# A minibinder at the edge of a VWA domain

The starting design is a 65-residue minibinder that lies against a VWA domain-containing protein from Spirochaetales, using a strand and a helix. Structures and binding effects alike come from computer prediction, and none has been measured at the bench.

Target sequence: MLGEAKGSSLDLVLALDTTRSMKNDMPHLRKQIVPLISKHSSRFSHYRLGLLFYRDYFEEYLVKPFPFVTSLGDIQKSIDRVRVAGGRDIPEAVFEALYSSIHYYNWQAESRLIILIGDAPPHPRPRGKITPEMVYKAAEAAGITINTIILPQ

Starting design: MSRRRRNGVMALEVIHDLKASRRRGKPVYRIRVYDYDKNGRLISVRDFERVSDSPFEAAFDIMEE

A model of the two together, with the target as the first chain:
Amino acid sequence: MLGEAKGSSLDLVLALDTTRSMKNDMPHLRKQIVPLISKHSSRFSHYRLGLLFYRDYFEEYLVKPFPFVTSLGDIQKSIDRVRVAGGRDIPEAVFEALYSSIHYYNWQAESRLIILIGDAPPHPRPRGKITPEMVYKAAEAAGITINTIILPQ
Amino acid sequence: MSRRRRNGVMALEVIHDLKASRRRGKPVYRIRVYDYDKNGRLISVRDFERVSDSPFEAAFDIMEE
């Protein structure tokens, strides 16, 4: 790996599964995720951090985005305050969260990254209009790298 | 993987290996990485093991390779 291959600027969006099944993972995530984002972001001269919560159709929200900020403290506050909720028997809306992350934010940086963290695979059949192909094509067109982290239940 | 800087899609499945964790006396995570091209086609699967107190740290370590 060439360490200097990163650009001078980073736009990073953290998409977090806030469904009830995350209740056991959320305390650890609150404690551990912001330091990890800080370490990654510190490799860049400039960075902006977005946060997007996601659940599923027919929940209080499908997605809940927060604008880009430069303050890790603001991100930590939002994560500390989020409440997990929703049914555990319905698969989460992973591709909807990814699509929203791509299209809600005004991506400008040289390096563009979405990190999604959840504990369930995407719906086997789309419940809305968002398909995996739409997500992959949109990410490619915008120069966005997507890393999804699926935790065990 | 190739330490890729390319725009792409990576999925990381993180499994707490309880048997290995008991043997080592420390948390052990197995991580399977799936890399996809722009059309959603699977192009590689890689397996990793990490001793870490955090599944998130283990996943970030692999993402940054």

The binder's first strand extends the target's sheet: G8, M10, L12 and V14 make backbone hydrogen bonds along target I146, T148 and I150. Its second helix lays F56, A59, F60 and M63 on a hydrophobic patch that includes target L29, I33, L36, I115, I117 and I149. Around the rim, binder S54 hydrogen-bonds to target Q32, and binder K38 rests on target E140.

## The pairing strand and the helix

What happens when E13Q removes a negative charge from the binder's first strand?

Result: The modelled interaction gets stronger, and this becomes the best design so far. Glutamine, like glutamate, only grazes target I150. Further along, binder V14 and H16 now reach target P152, while a few contacts elsewhere drop away. The strand may settle differently, but the contacts offer no clear explanation.

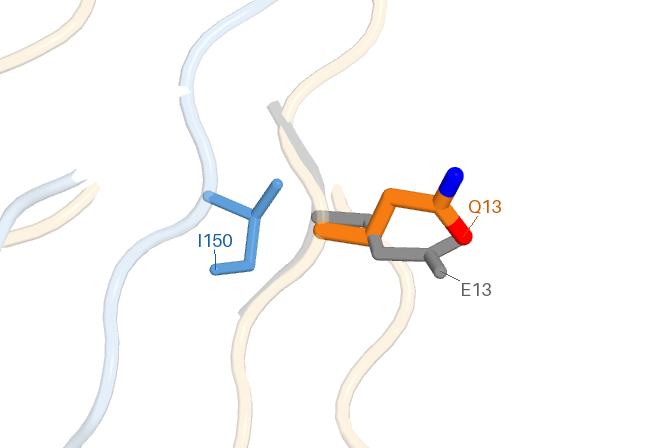
E13Q beside target I150, with the old side chain gray, the new one orange and target residues blue. These views use one predicted model apiece and draw its polar contacts as dashes; the text follows the consensus of the predictions, so the two can differ.

What does F60L do in the binder's helix?

Result: It is predicted to impair binding and is set aside. Phenylalanine spans target I33, L36, I115 and I149, whereas leucine keeps only L36. Both are hydrophobic, so the likely problem is that leucine is too small to cover the patch.

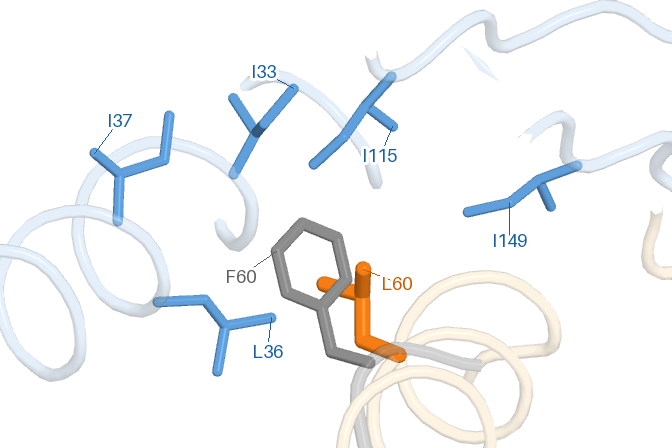
F60L with target I33, L36, I37, I115 and I149.

How does the design fare with G8K in the first strand and S54N just before the helix?

Result: The pair is computed to be unfavorable. K8 retains the backbone bond to target I146, but N54 loses serine's hydrogen bond to target Q32. That loss is a plausible cause, although the lysine could also contribute.

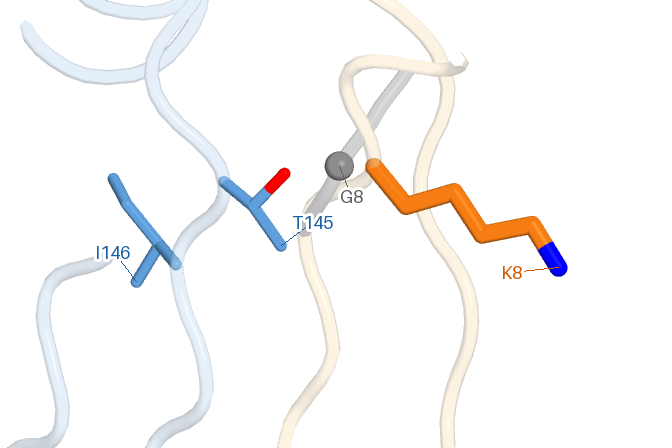
G8K near target T145 and I146.

Does H16F, further along the first strand, make a difference?

Result: Predicted binding stays about the same, and the change is not kept. Histidine rests against target P152, while phenylalanine only brushes it. This contact appears to matter little.

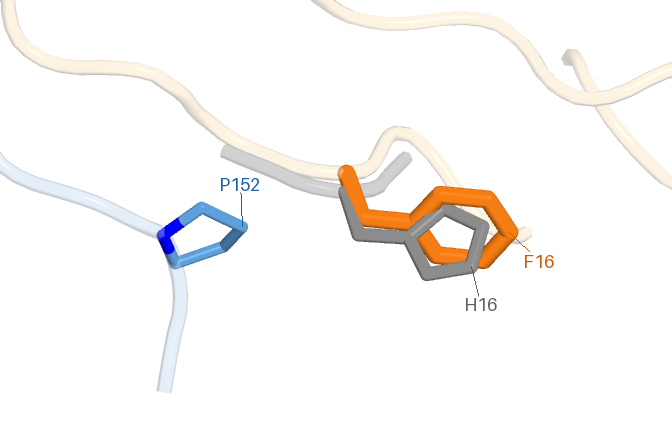
H16F beside target P152.

What if the helix takes F56W and F60V together?

Result: The modelled interaction gets much weaker. W56 picks up target L36 and I149 but gives up H28 and L151, and V60 scarcely reaches L36, losing the rest of its patch. The hydrogen bonds from binder S54 and E64 also disappear. A small residue at 60 fits the earlier leucine outcome, though the tryptophan's share is unknown.

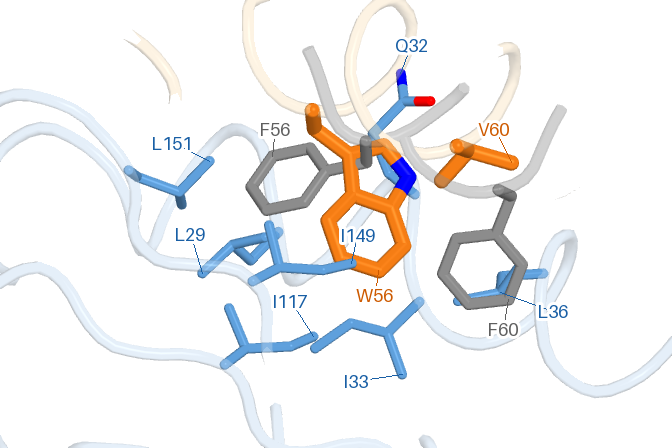
F56W and F60V with target L29, Q32, I33, L36, I117, I149 and L151.

## The rim and the ends of the helix

What comes of K38R, which swaps one positive residue for another in a binder loop?

Result: The change is computed to be essentially neutral and is not adopted. Arginine stays against target E140 and adds a salt bridge to it. At the rim, competition from water may leave such a bridge worth little.

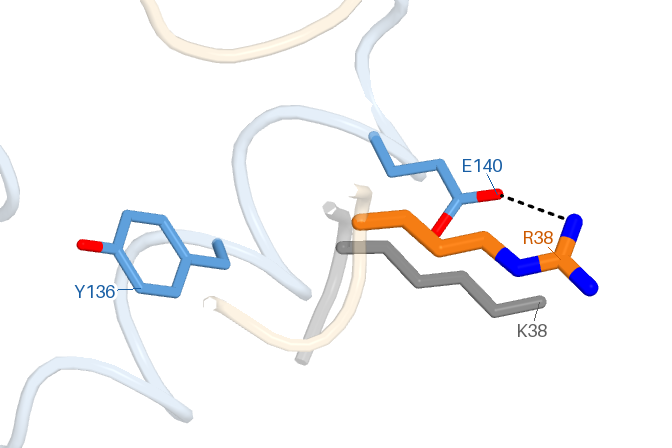
K38R near target Y136 and E140.

And S54A with M63E, at opposite ends of the helix?

Result: Together they are predicted to impair binding severely. The binder can no longer be placed reliably, so its new contacts are unknown. Alanine cannot make serine's hydrogen bond to target Q32, and glutamate brings a charge to where methionine lay against target I115 and N147. Either could be costly.

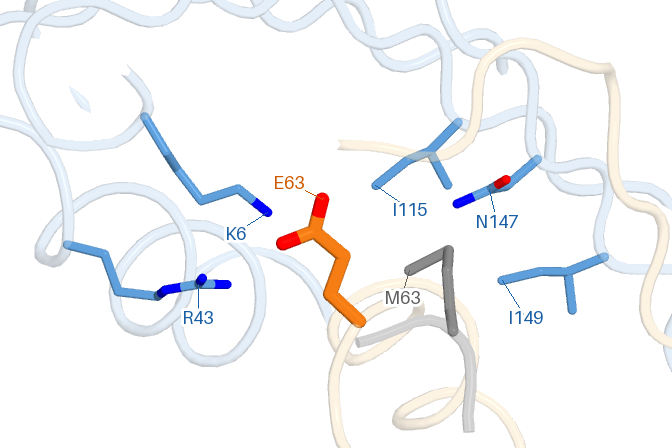
M63E, laid onto the earlier design's pose, with target K6, R43, I115, N147 and I149.

## Side chains along the sheet and the hydrophobic patch

What happens when the first strand receives both M10F and H16F?

Result: The combination is computed to be favorable, and both changes enter the best design so far. F10 preserves the backbone bonds to target I146 and T148 and adds side-chain packing on T145 and N147, while F16 again only skims target P152. Since H16F alone made little difference, the ring at 10 probably supplies the gain by covering more of the sheet.

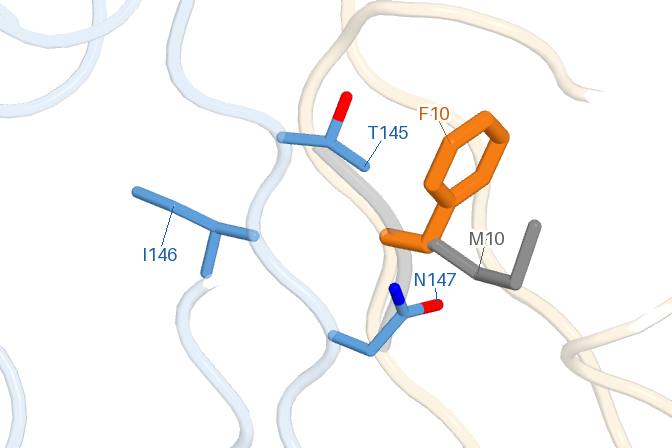
M10F with target T145, I146 and N147.

How does the helix respond to F60W?

Result: The modelled interaction gets stronger, and W60 is carried forward. Tryptophan keeps target L36, I37 and I115 but lets go of I33 and I149. Among the shifts nearby, binder F56 takes up target I33, P55 meets P152 and V14 meets L151. With leucine and valine in mind, the inference is that this site suits a broad aromatic side chain, even one that touches fewer residues.

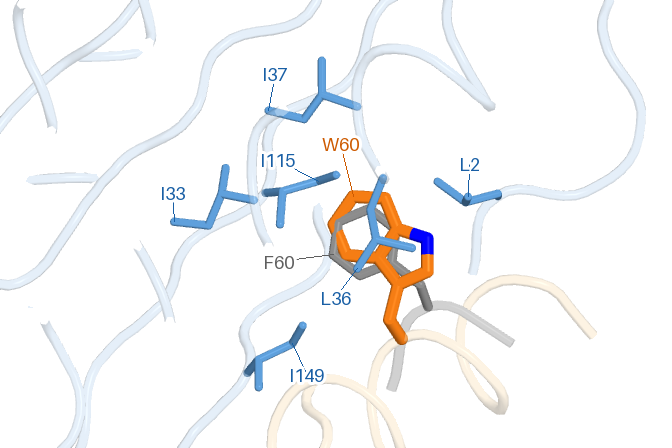
F60W among target L2, I33, L36, I37, I115 and I149.

What about L12Y in the binder's first strand, together with Y29W in its second?

Result: These changes are predicted to impair binding and are dropped. Y12 keeps leucine's contacts and adds hydrogen bonds to target N147 and the backbone of M1, while W29 leans more fully on target P152. However, binder N7 loses its packing on target I144, and F56 its packing on I149. The extra bulk may disturb the fit, but the contacts do not settle the cause.

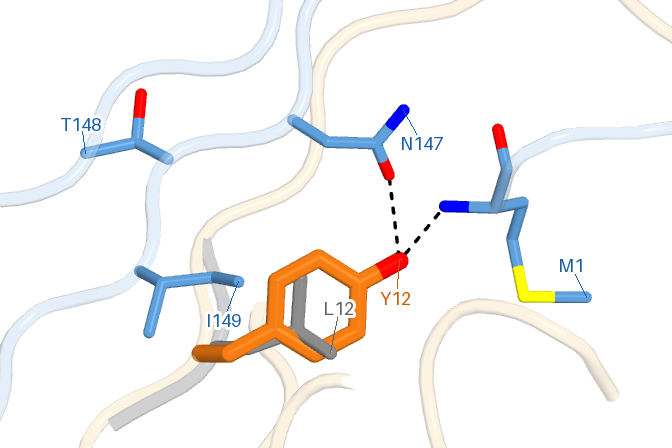
L12Y with target M1, N147, T148 and I149.

Does it matter if Q13N shortens the amide in the first strand?

Result: The modelled interaction holds roughly steady, so Q13 stays. Both residues make only glancing contact with target I150, which suggests that side-chain length is unimportant here.

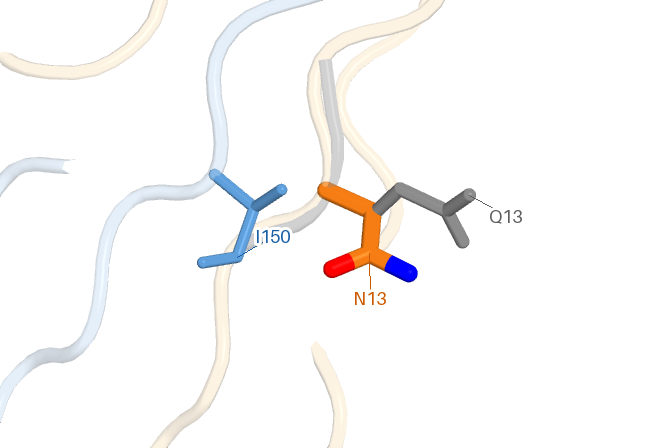
Q13N beside target I150.

What does V14Y do at the next strand position?

Result: It is computed to be strongly unfavorable. Valine bonds through its backbone to target I150 and nestles against L151 and P152; with tyrosine, no dependable binding arrangement emerges. The ring is probably too large for this spot, and valine's branched shape also suits a strand well.

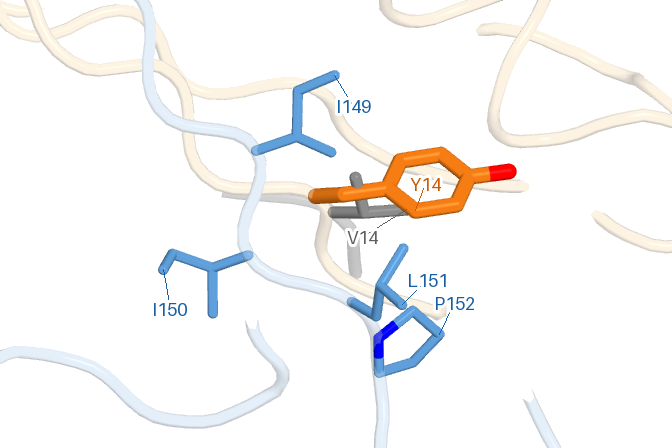
V14Y with target I149, I150, L151 and P152.

Back on the helix, what follows from A59W?

Result: Predicted binding suffers badly. Alanine's methyl group sits directly on target I149, and with tryptophan the binder's position becomes uncertain. A large ring here likely holds the helix away from the patch.

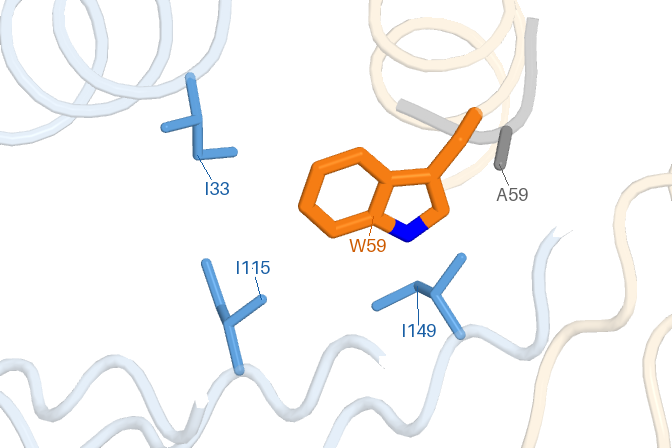
A59W with target I33, I115 and I149.

## The loops and the sheet edge

Does R3H, near the binder's N-terminus, have any effect?

Result: Predicted binding is largely unchanged, and R3 stays. Neither side chain makes a lasting contact with the target, so little seems to depend on this position.

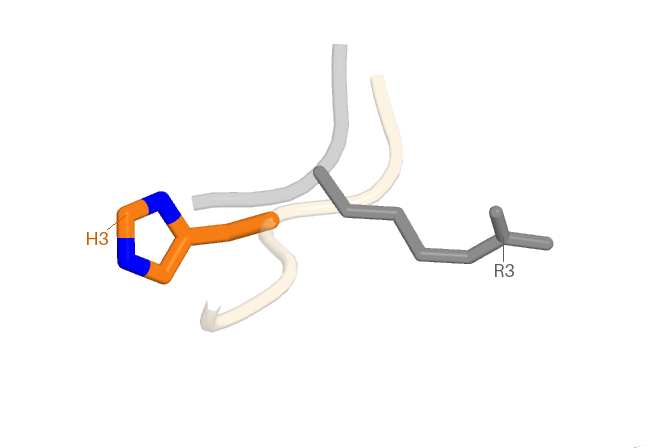
R3H, with the old binder laid onto the new pose and no target residue close enough to draw.

What if K38N removes the positive charge from that loop position?

Result: This is computed to be about neutral and is not retained. Asparagine still rests on target E140, and elsewhere binder E64 gains a salt bridge to target K39. Lysine, arginine and asparagine all fare similarly, so charge at 38 appears optional.

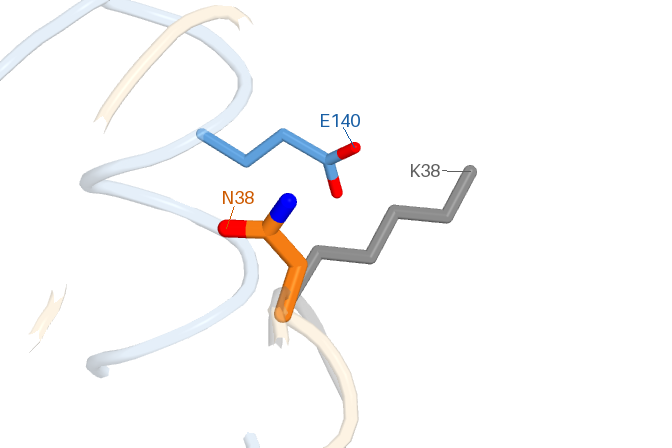
K38N beside target E140.

How do G8E and Q13V act together in the first strand?

Result: The modelled interaction weakens sharply. V13 gains packing on target I150, but E8 loses glycine's backbone bonds to target T145 and I146, and neighboring binder N7 loses its bond to target I144. The start of the strand seems to peel away. That points toward position 8, although lysine kept the I146 bond and neither replacement was tried alone.

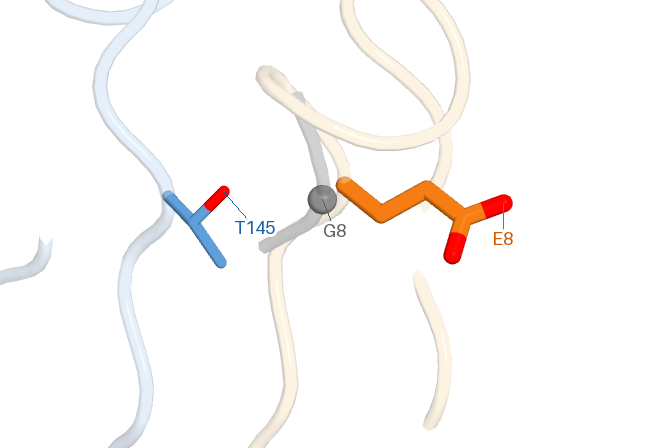
G8E near target T145.

## What this target wants from a binder

The best design overall carries M10F, E13Q, H16F and F60W. It is predicted to bind far better than the start, with a confidently modelled interface.

Final design: MSRRRRNGVFALQVIFDLKASRRRGKPVYRIRVYDYDKNGRLISVRDFERVSDSPFEAAWDIMEE

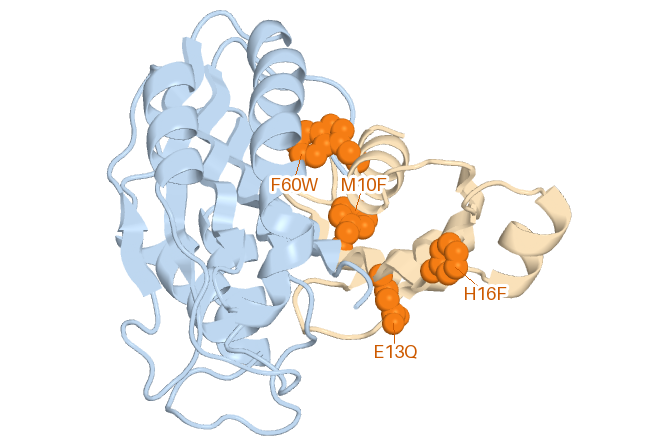
The whole final complex, with the target pale blue, the binder pale orange and side chains that differ from the start as orange spheres.

The predictions favor a strand whose backbone pairs with target I146, T148 and I150. On that binder strand, they support an aromatic ring at 10, a neutral amide at 13 and compact valine at 14. Glycine at 8 and leucine at 12 are the safer choices, though their alternatives appeared only in pairs of changes.

On the binder's helix, they favor a large aromatic at 60, preferably tryptophan, over target L36, I37 and I115, beside a small alanine at 59 against target I149. Binder F56 and M63 complete the hydrophobic face and S54 bonds to target Q32; these seem worth keeping, though none was changed alone. Binder positions 3, 16 and 38 tolerate the changes tried.

The predictions argue against shrinking position 60, placing bulky rings at 14 or 59 and, less certainly, introducing charge at 8 or 63. Side chains sized to their sites appear to matter more to this target than added polar contacts at the rim.